# Redesigning a nanobody against ferrous iron transport protein A

The target is ferrous iron transport protein A from Clostridia, a small protein associated with bacterial iron uptake.

Target sequence: MTVSLDSAPIGVRARVKNISDGNIGKKLMEMGIVPGTEIFVEGMAPLGDPIKISVRGYKLALRKNEAKRILAEI

Starting nanobody: QVQLQESGGGLVQAGGSLRLSCAASGRTFSRFRAGWFRQAPGKEREFVATVSSDGSSTVYADFVKGRFTLSRDNAKNMVYLQMNSLKPEDTAVYYCGAILTLSDITDADFYSYWGQGTQVTVSS

Predicted structure:
């Protein structure tokens, strides 16, 4: 099942399939979020923004509009 | 992996100034947003200020009202909080935190690394 990361449930593992083109996508890839990357969705603020994830043993926070750029398989 | 250590706290009279420092370990600290938070006894950890990884963008809590200035020196792996016009209500333990993010995140629950804290006490 493929979803944008902002729609992924808390507690799932997701594998990045694609990152949208553009400035946000480029910055996400520079942070190490690239196709094939495994992401664990750790949690999110009450309004769904921001979203906390784990990637390769480190944690980061994404705004909802940043997470929308990440298409992932769950 | 980031290790953080705060310094510069102490006792100061109302109206006085202090400069807090946060020393970070590791060459990757320049990739992290850094923030200062504070916690008074019996209260939740409260956002004070945060600065982007390259130092170009700074966000302050409303109660700061221009009294505090946050800066960083990535060459030295240091973050500084200059606190002026201190008030007794600024009394708290001040914590340096770090988070990997592209955005201005002010929620302490999202910060991944923390120092041990430094006490600031402002007497009336």
């Amino acid at each position: 099942m493929t979803v944008s990361l902002d729609s992924a449930p808390i507690g799932v593992r997701a594998r990045v399939k694609n990152i949208s083109d553009g400035n946000i996508g480029k910055k996400l890839m520079e942070m190490g979020i690239v196709p094939g990357t495994e992401i664990f969705v750790e949690g999110m603020a009450p309004l769904g923004d921001p979203i906390k994830i784990s990637v390769r043993g480190y944690k980061l926070a994404l705004r909802k509009n940043e997470a929308k750029r990440i298409l992932a398989e769950i | 992996q980031v290790q953080l250590q705060e310094s510069g706290g102490g006792l100061v009279q109302a109206g006085g100034s202090l400069r807090l420092s946060c020393a970070a370990s590791g060459r990757t600290f320049s990739r992290f947003r850094a923030g200062w938070f504070r916690q008074a006894p019996g209260k939740e950890r409260e956002f004070v200020a945060t600065v982007s990884s390259d130092g170009s963008s700074t966000v302050y809590a409303d109660f700061v009202k221009g009294r505090f200035t946050l800066s960083r020196d990535n060459a030295k792996n240091m973050v500084y909080l200059q606190m002026n016009s201190l008030k007794p209500e600024d009394t708290a333990v001040y914590y340096c935190g770090a988070i990997l993010t592209l955005s201005d995140i002010t929620d302490a629950d999202f910060y991944s690394y923390w120092g041990q804290g430094t006490q600031v006490t402002v007497s009336s």

Residues are numbered sequentially along each chain, without an antibody numbering scheme. All structures and binding outcomes here are computed, not measured.

The site on the target spans helices (Lys27, Leu28, Met31, Glu66), strands (Met44, Ile51, Lys52, Tyr58 to Ala61) and loops (Ala45, Pro50, Arg63). The nanobody meets it with CDR3, its third binding loop, where every swap below lies. Each round modifies the working design, meaning the best so far.

## Round 1: Ser112Ala

Ser112Ala is predicted to leave binding about unchanged. Serine grazes the target's Lys59, whereas alanine rests against it. Elsewhere, binder Ile99 gains contact with target Leu60 and binder Phe110 loses target Ala61. Ser112 stays.

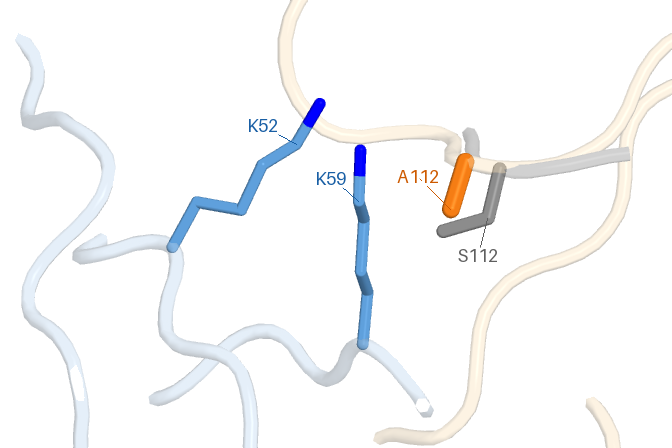
Ser112Ala near Lys52 and Lys59, with the old side chain gray, the new one orange and target residues blue. Here and below, any dashes link polar atoms that lie close in one sampled model; a bond that most other predictions lack is treated as absent in the text.

## Round 2: Thr101Val

Thr101Val is expected to fall behind the working design. Threonine lies against the target's Ala61 and hydrogen-bonds to its backbone. Valine has a similar shape but no hydroxyl to make that bond, and the model cannot place this variant reliably. Thr101 stays.

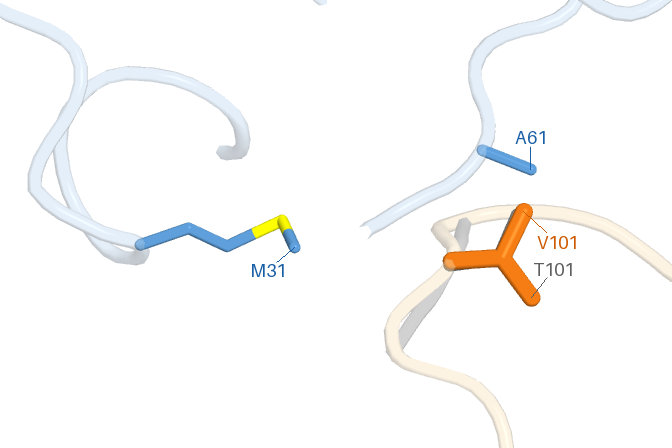
Thr101Val beside target Met31 and Ala61.

## Round 3: Ile99Leu

With Ile99Leu, the binder is predicted to grip about as tightly as before. Both isomers touch the target's Ala61, so the branch position seems unimportant. Ile99 stays.

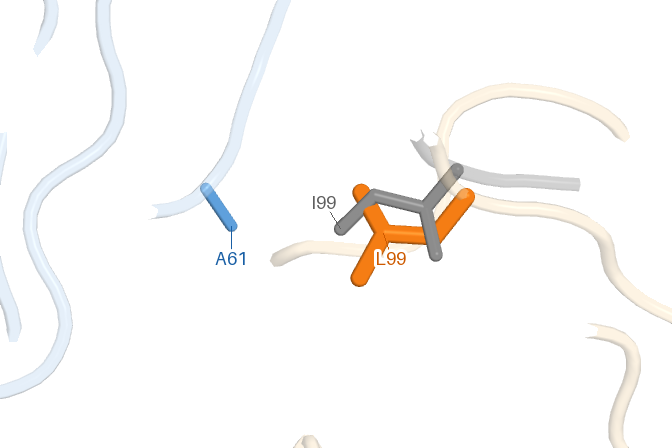
Ile99Leu beside target Ala61.

## Round 4: Thr101Ala

With Thr101Ala, the modelled binder holds the target more tightly. Alanine gives up the hydrogen bond but still sits against target Ala61, so that bond is dispensable. Perhaps space is tight: threonine partly offsets its bulk with a bond, valine cannot, and alanine fits easily. Ala101 enters the working design.

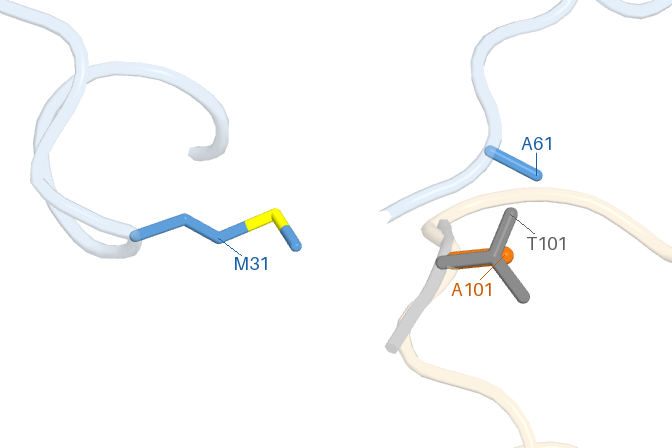
Thr101Ala beside target Met31 and Ala61.

## Round 5: Leu102Tyr and Phe110Leu

Together, Leu102Tyr and Phe110Leu are predicted to bind far worse. In the working design, Leu102 nestles among the target's helical Lys27, Leu28, Met31 and Glu66, while Phe110 covers the patch around target Pro50. The variant has no dependable modelled arrangement. Tyrosine may crowd the first site, or leucine underfill the second, but the effects cannot be separated. Neither is kept.

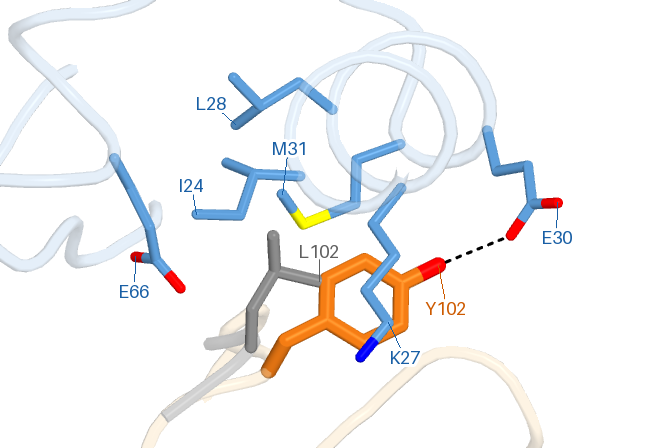
Leu102Tyr among target Ile24, Lys27, Leu28, Glu30, Met31 and Glu66.

## Round 6: Asp104Glu

The Asp104Glu variant is expected to associate about as readily as the working design. Aspartate uses its backbone to hydrogen-bond with target Arg63, while the longer glutamate only brushes that residue. Asp104 stays.

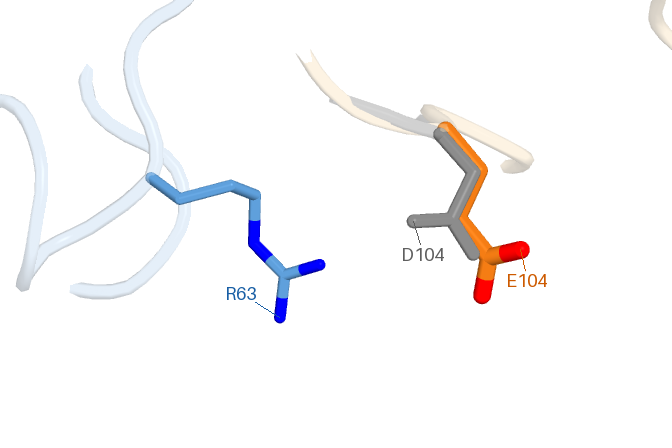
Asp104Glu beside target Arg63.

## Round 7: Ile99Leu

Ile99Leu, now alongside Ala101, is again predicted to leave binding about unchanged. Leucine makes fainter contact with target Ala61 than isoleucine does, suggesting that this contact contributes little. Ile99 stays.

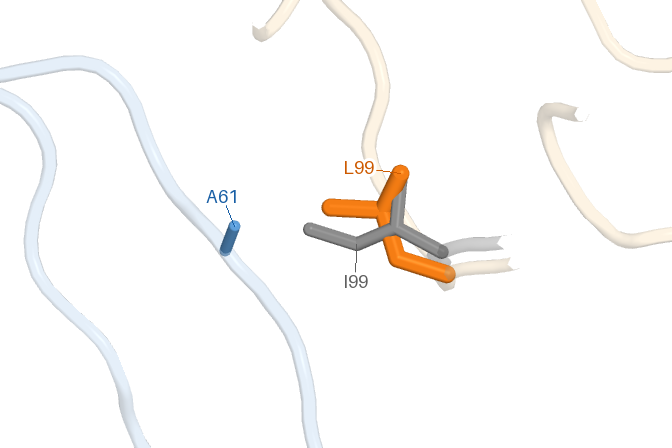
Ile99Leu near target Ala61.

## Round 8: Leu100Thr

Leu100Thr is expected to trail the working design. Leucine here touches the target's Met31, Tyr58 and Leu60, and forms a backbone-to-backbone hydrogen bond with Ala61. Threonine keeps all but Met31. Being shorter and more polar, it probably covers this hydrophobic surface less well. Leu100 stays.

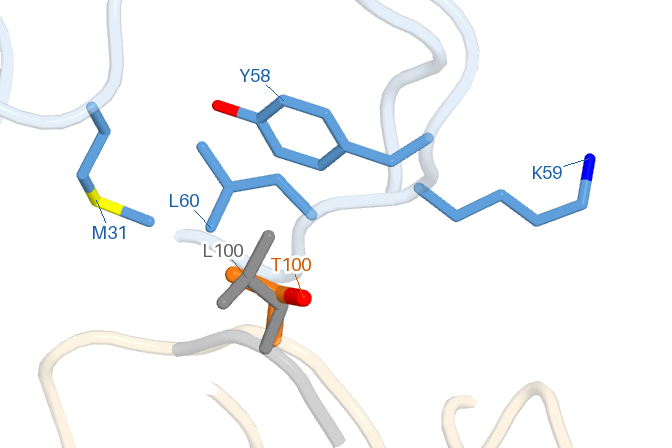
Leu100Thr among target Met31, Tyr58, Lys59 and Leu60.

## Round 9: Leu100Glu

Once Leu100Glu is made, the predicted grip loosens. The backbone bond to target Ala61 survives, but the packing against Met31, Tyr58 and Leu60 disappears. A carboxylate is costly to strip of water, which likely makes it unsuitable for this greasy patch. Leu100 stays.

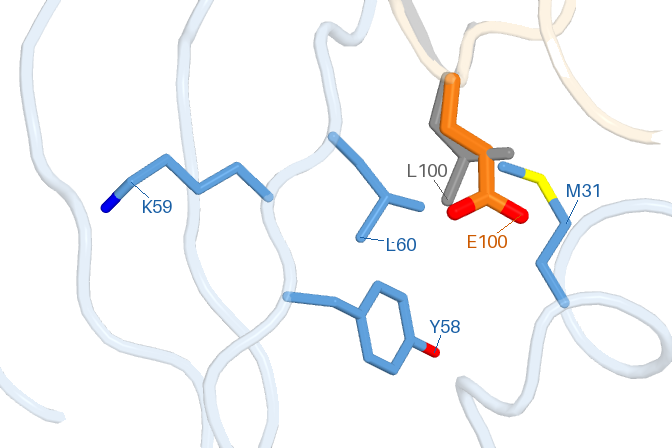
Leu100Glu among target Met31, Tyr58, Lys59 and Leu60.

## Round 10: Ser112Asp

With Ser112Asp, binding appears tighter in the model. Where serine skims target Lys59, aspartate forms a salt bridge with target Lys52, and the backbone of binder Phe110 gains a hydrogen bond to that same lysine. Since alanine made no clear difference, the negative charge is the likely benefit. Asp112 is carried forward.

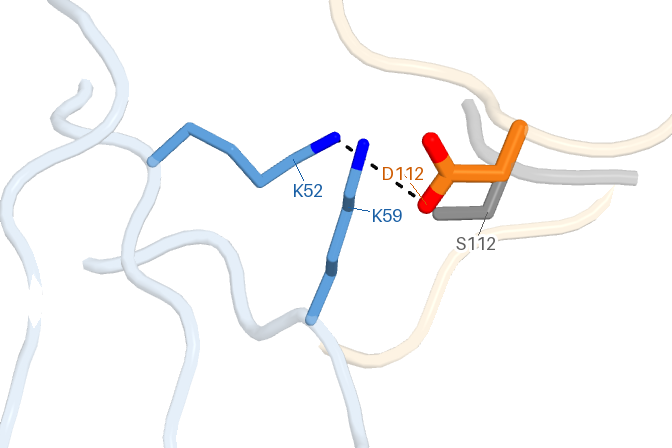
Ser112Asp near target Lys52 and Lys59.

## Round 11: Ser103Arg

Ser103Arg is predicted to bind far worse than the working design. Serine tucks against target Arg63 and hydrogen-bonds to Glu66. Arginine could in principle pair with that glutamate, but no trustworthy complex emerges. Its bulk, or repulsion from Arg63, may be responsible. Ser103 stays.

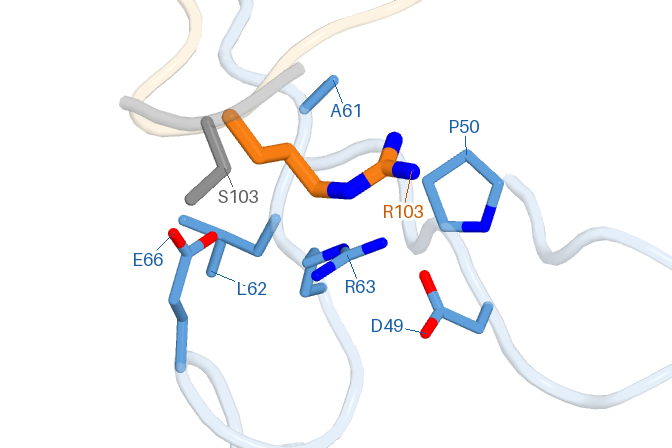
Ser103Arg near target Asp49, Pro50, Ala61, Leu62, Arg63 and Glu66.

## Round 12: Ile105Phe

The Ile105Phe variant is expected to associate less readily. Like isoleucine, phenylalanine touches target Pro50, Ala61 and Arg63. However, binder Phe110 loses target Met44, Ala45 and Ile51, suggesting that the new ring displaces it. Gains between binder Leu100 and target Lys59, and between binder Asp104's backbone and target Arg63, apparently do not compensate. Ile105 stays.

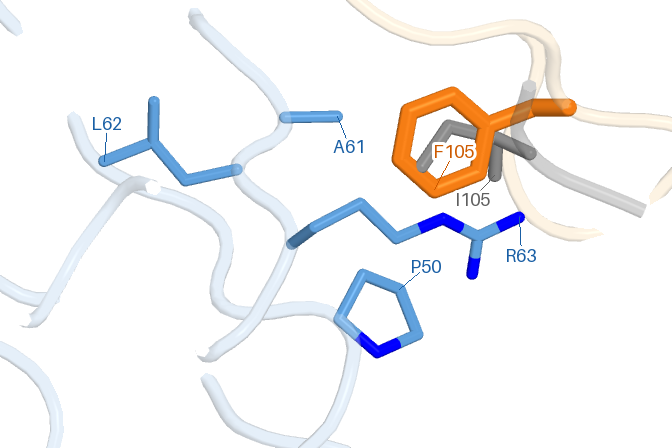
Ile105Phe beside target Pro50, Ala61, Leu62 and Arg63.

## Round 13: Ile99Leu and Asp104Glu

Ile99Leu and Asp104Glu together are predicted to strengthen binding. Glu104 forms a salt bridge with target Arg63, which aspartate by now scarcely reaches. Leu99 has only slight contact with target Ala61, and binder Leu100 loses target Met31.

The salt bridge is a plausible explanation, but each swap alone was neutral before Asp112 arrived, so neither can take sole credit. Both join the working design.

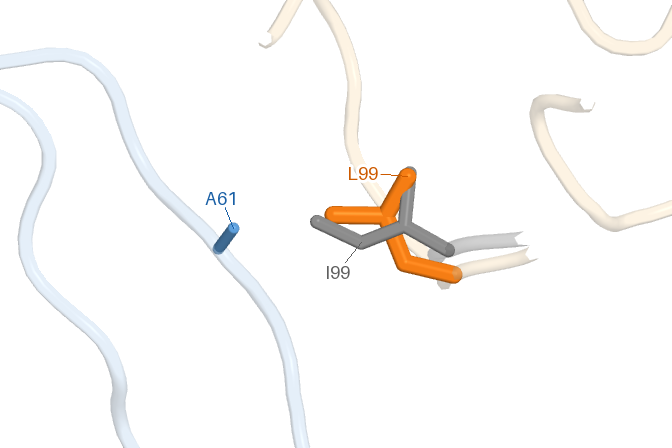
Ile99Leu near target Ala61.

## Round 14: Asp109Asn

Asp109Asn is expected to finish level with the working design. Asp109's backbone bonded to target Lys52 at the start, but now neither aspartate nor asparagine keeps a lasting contact, so the charge seems to matter little. Asp109 stays.

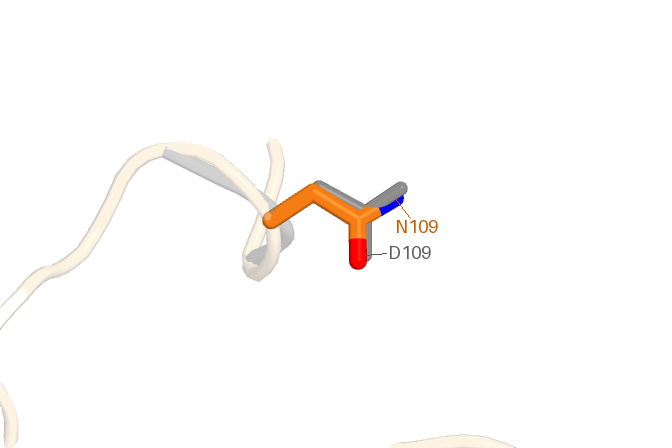
Asp109Asn, with no target residue close enough to draw.

## Round 15: Leu100Thr and Ile105Asn

With Leu100Thr and Ile105Asn, the predicted grip is far looser. Polar groups replace the hydrocarbon facing target Tyr58 and Leu60 at one position, and Pro50 and Ala61 at the other. The model finds no convincing placement. Thr100 was already unfavorable, and asparagine may add to the damage, though it is not tested alone. Neither is kept.

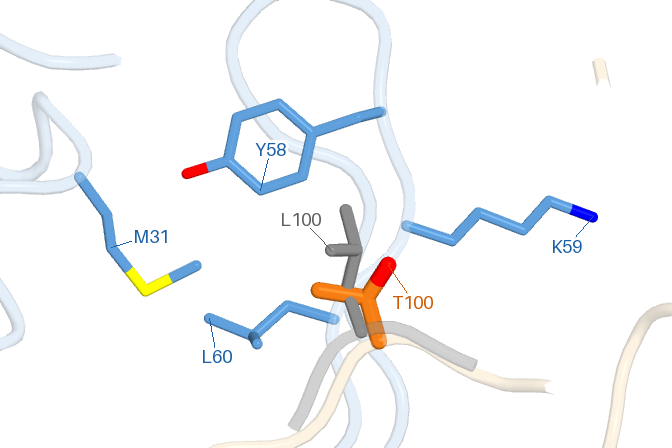
Leu100Thr near target Met31, Tyr58, Lys59 and Leu60.

## Round 16: Leu100Val and Phe110Asp

With Leu100Val and Phe110Asp, modelled binding is far weaker. Valine preserves leucine's contacts. Aspartate keeps target Pro50 and the backbone bond to Lys52, but loses the ring's packing on Met44, Ala45, Ile51 and Lys52. Binder Ile105 also loses target Ala61, while Glu104's backbone gains a bond to target Arg63. The missing ring is the likelier cause, although valine is not isolated. Neither is kept.

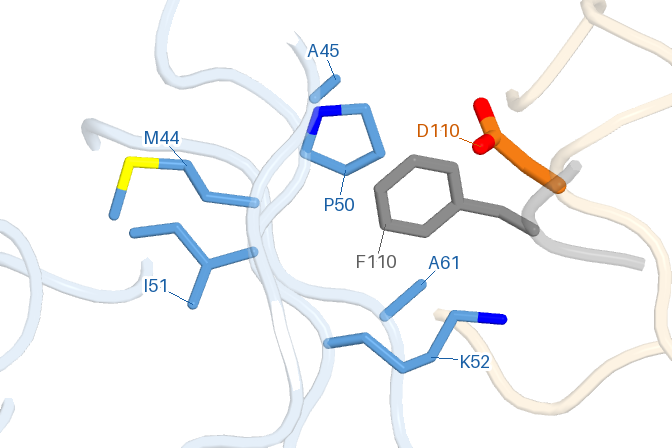
Phe110Asp among target Met44, Ala45, Pro50, Ile51, Lys52 and Ala61.

## Round 17: Ile105Glu

Ile105Glu is predicted to bind far worse. Isoleucine rests on the target's nonpolar Pro50 and Ala61, whereas the glutamate variant cannot be positioned with confidence. Burying a charge there probably costs more than nearby target Arg63 can repay. Ile105 stays.

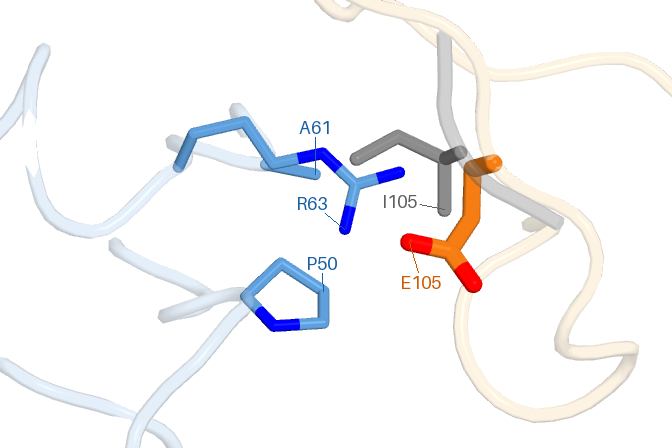
Ile105Glu near target Pro50, Ala61 and Arg63.

## The resulting design

The best design comes from round 13 and carries Ile99Leu, Thr101Ala, Asp104Glu and Ser112Asp. It is predicted to bind far better than the starting nanobody, with moderate confidence in the modelled interface.

Final sequence: QVQLQESGGGLVQAGGSLRLSCAASGRTFSRFRAGWFRQAPGKEREFVATVSSDGSSTVYADFVKGRFTLSRDNAKNMVYLQMNSLKPEDTAVYYCGALLALSEITDADFYDYWGQGTQVTVSS

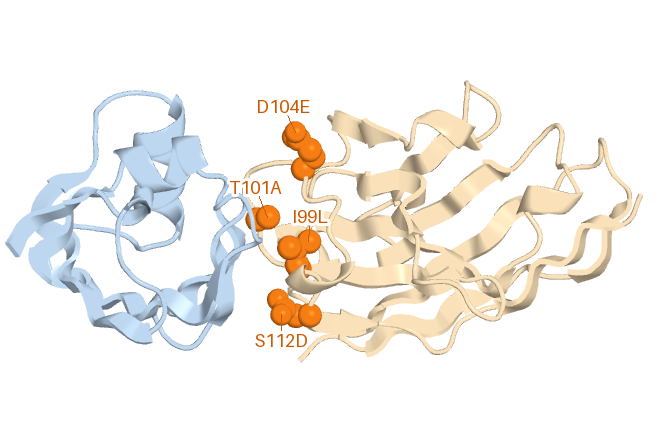
The final complex, with the target pale blue, the binder pale orange and the changed side chains as orange spheres.

## What this target wants

The predictions favor a hydrophobic core of binder residues: Leu100 on target Tyr58 and Leu60, with its backbone bonded to Ala61; Leu102 against the helices; Ile105 on Pro50 and Ala61; and Phe110 across Met44, Ala45 and Pro50 to Lys52. The case for Leu102 and Phe110 rests on their contacts and on paired swaps.

They also favor small side chains at binder 101 and 103, with alanine against target Ala61 and serine bonding to Glu66. Acidic residues suit the target's positive charges, with Asp112 meeting Lys52 and Glu104, supported only in combination, meeting Arg63. Binder positions 99 and 109 tolerate the conservative swaps tried.

The modelled results argue against polar or charged side chains at binder 100, a charge or a large ring at 105, valine at 101 and arginine at 103.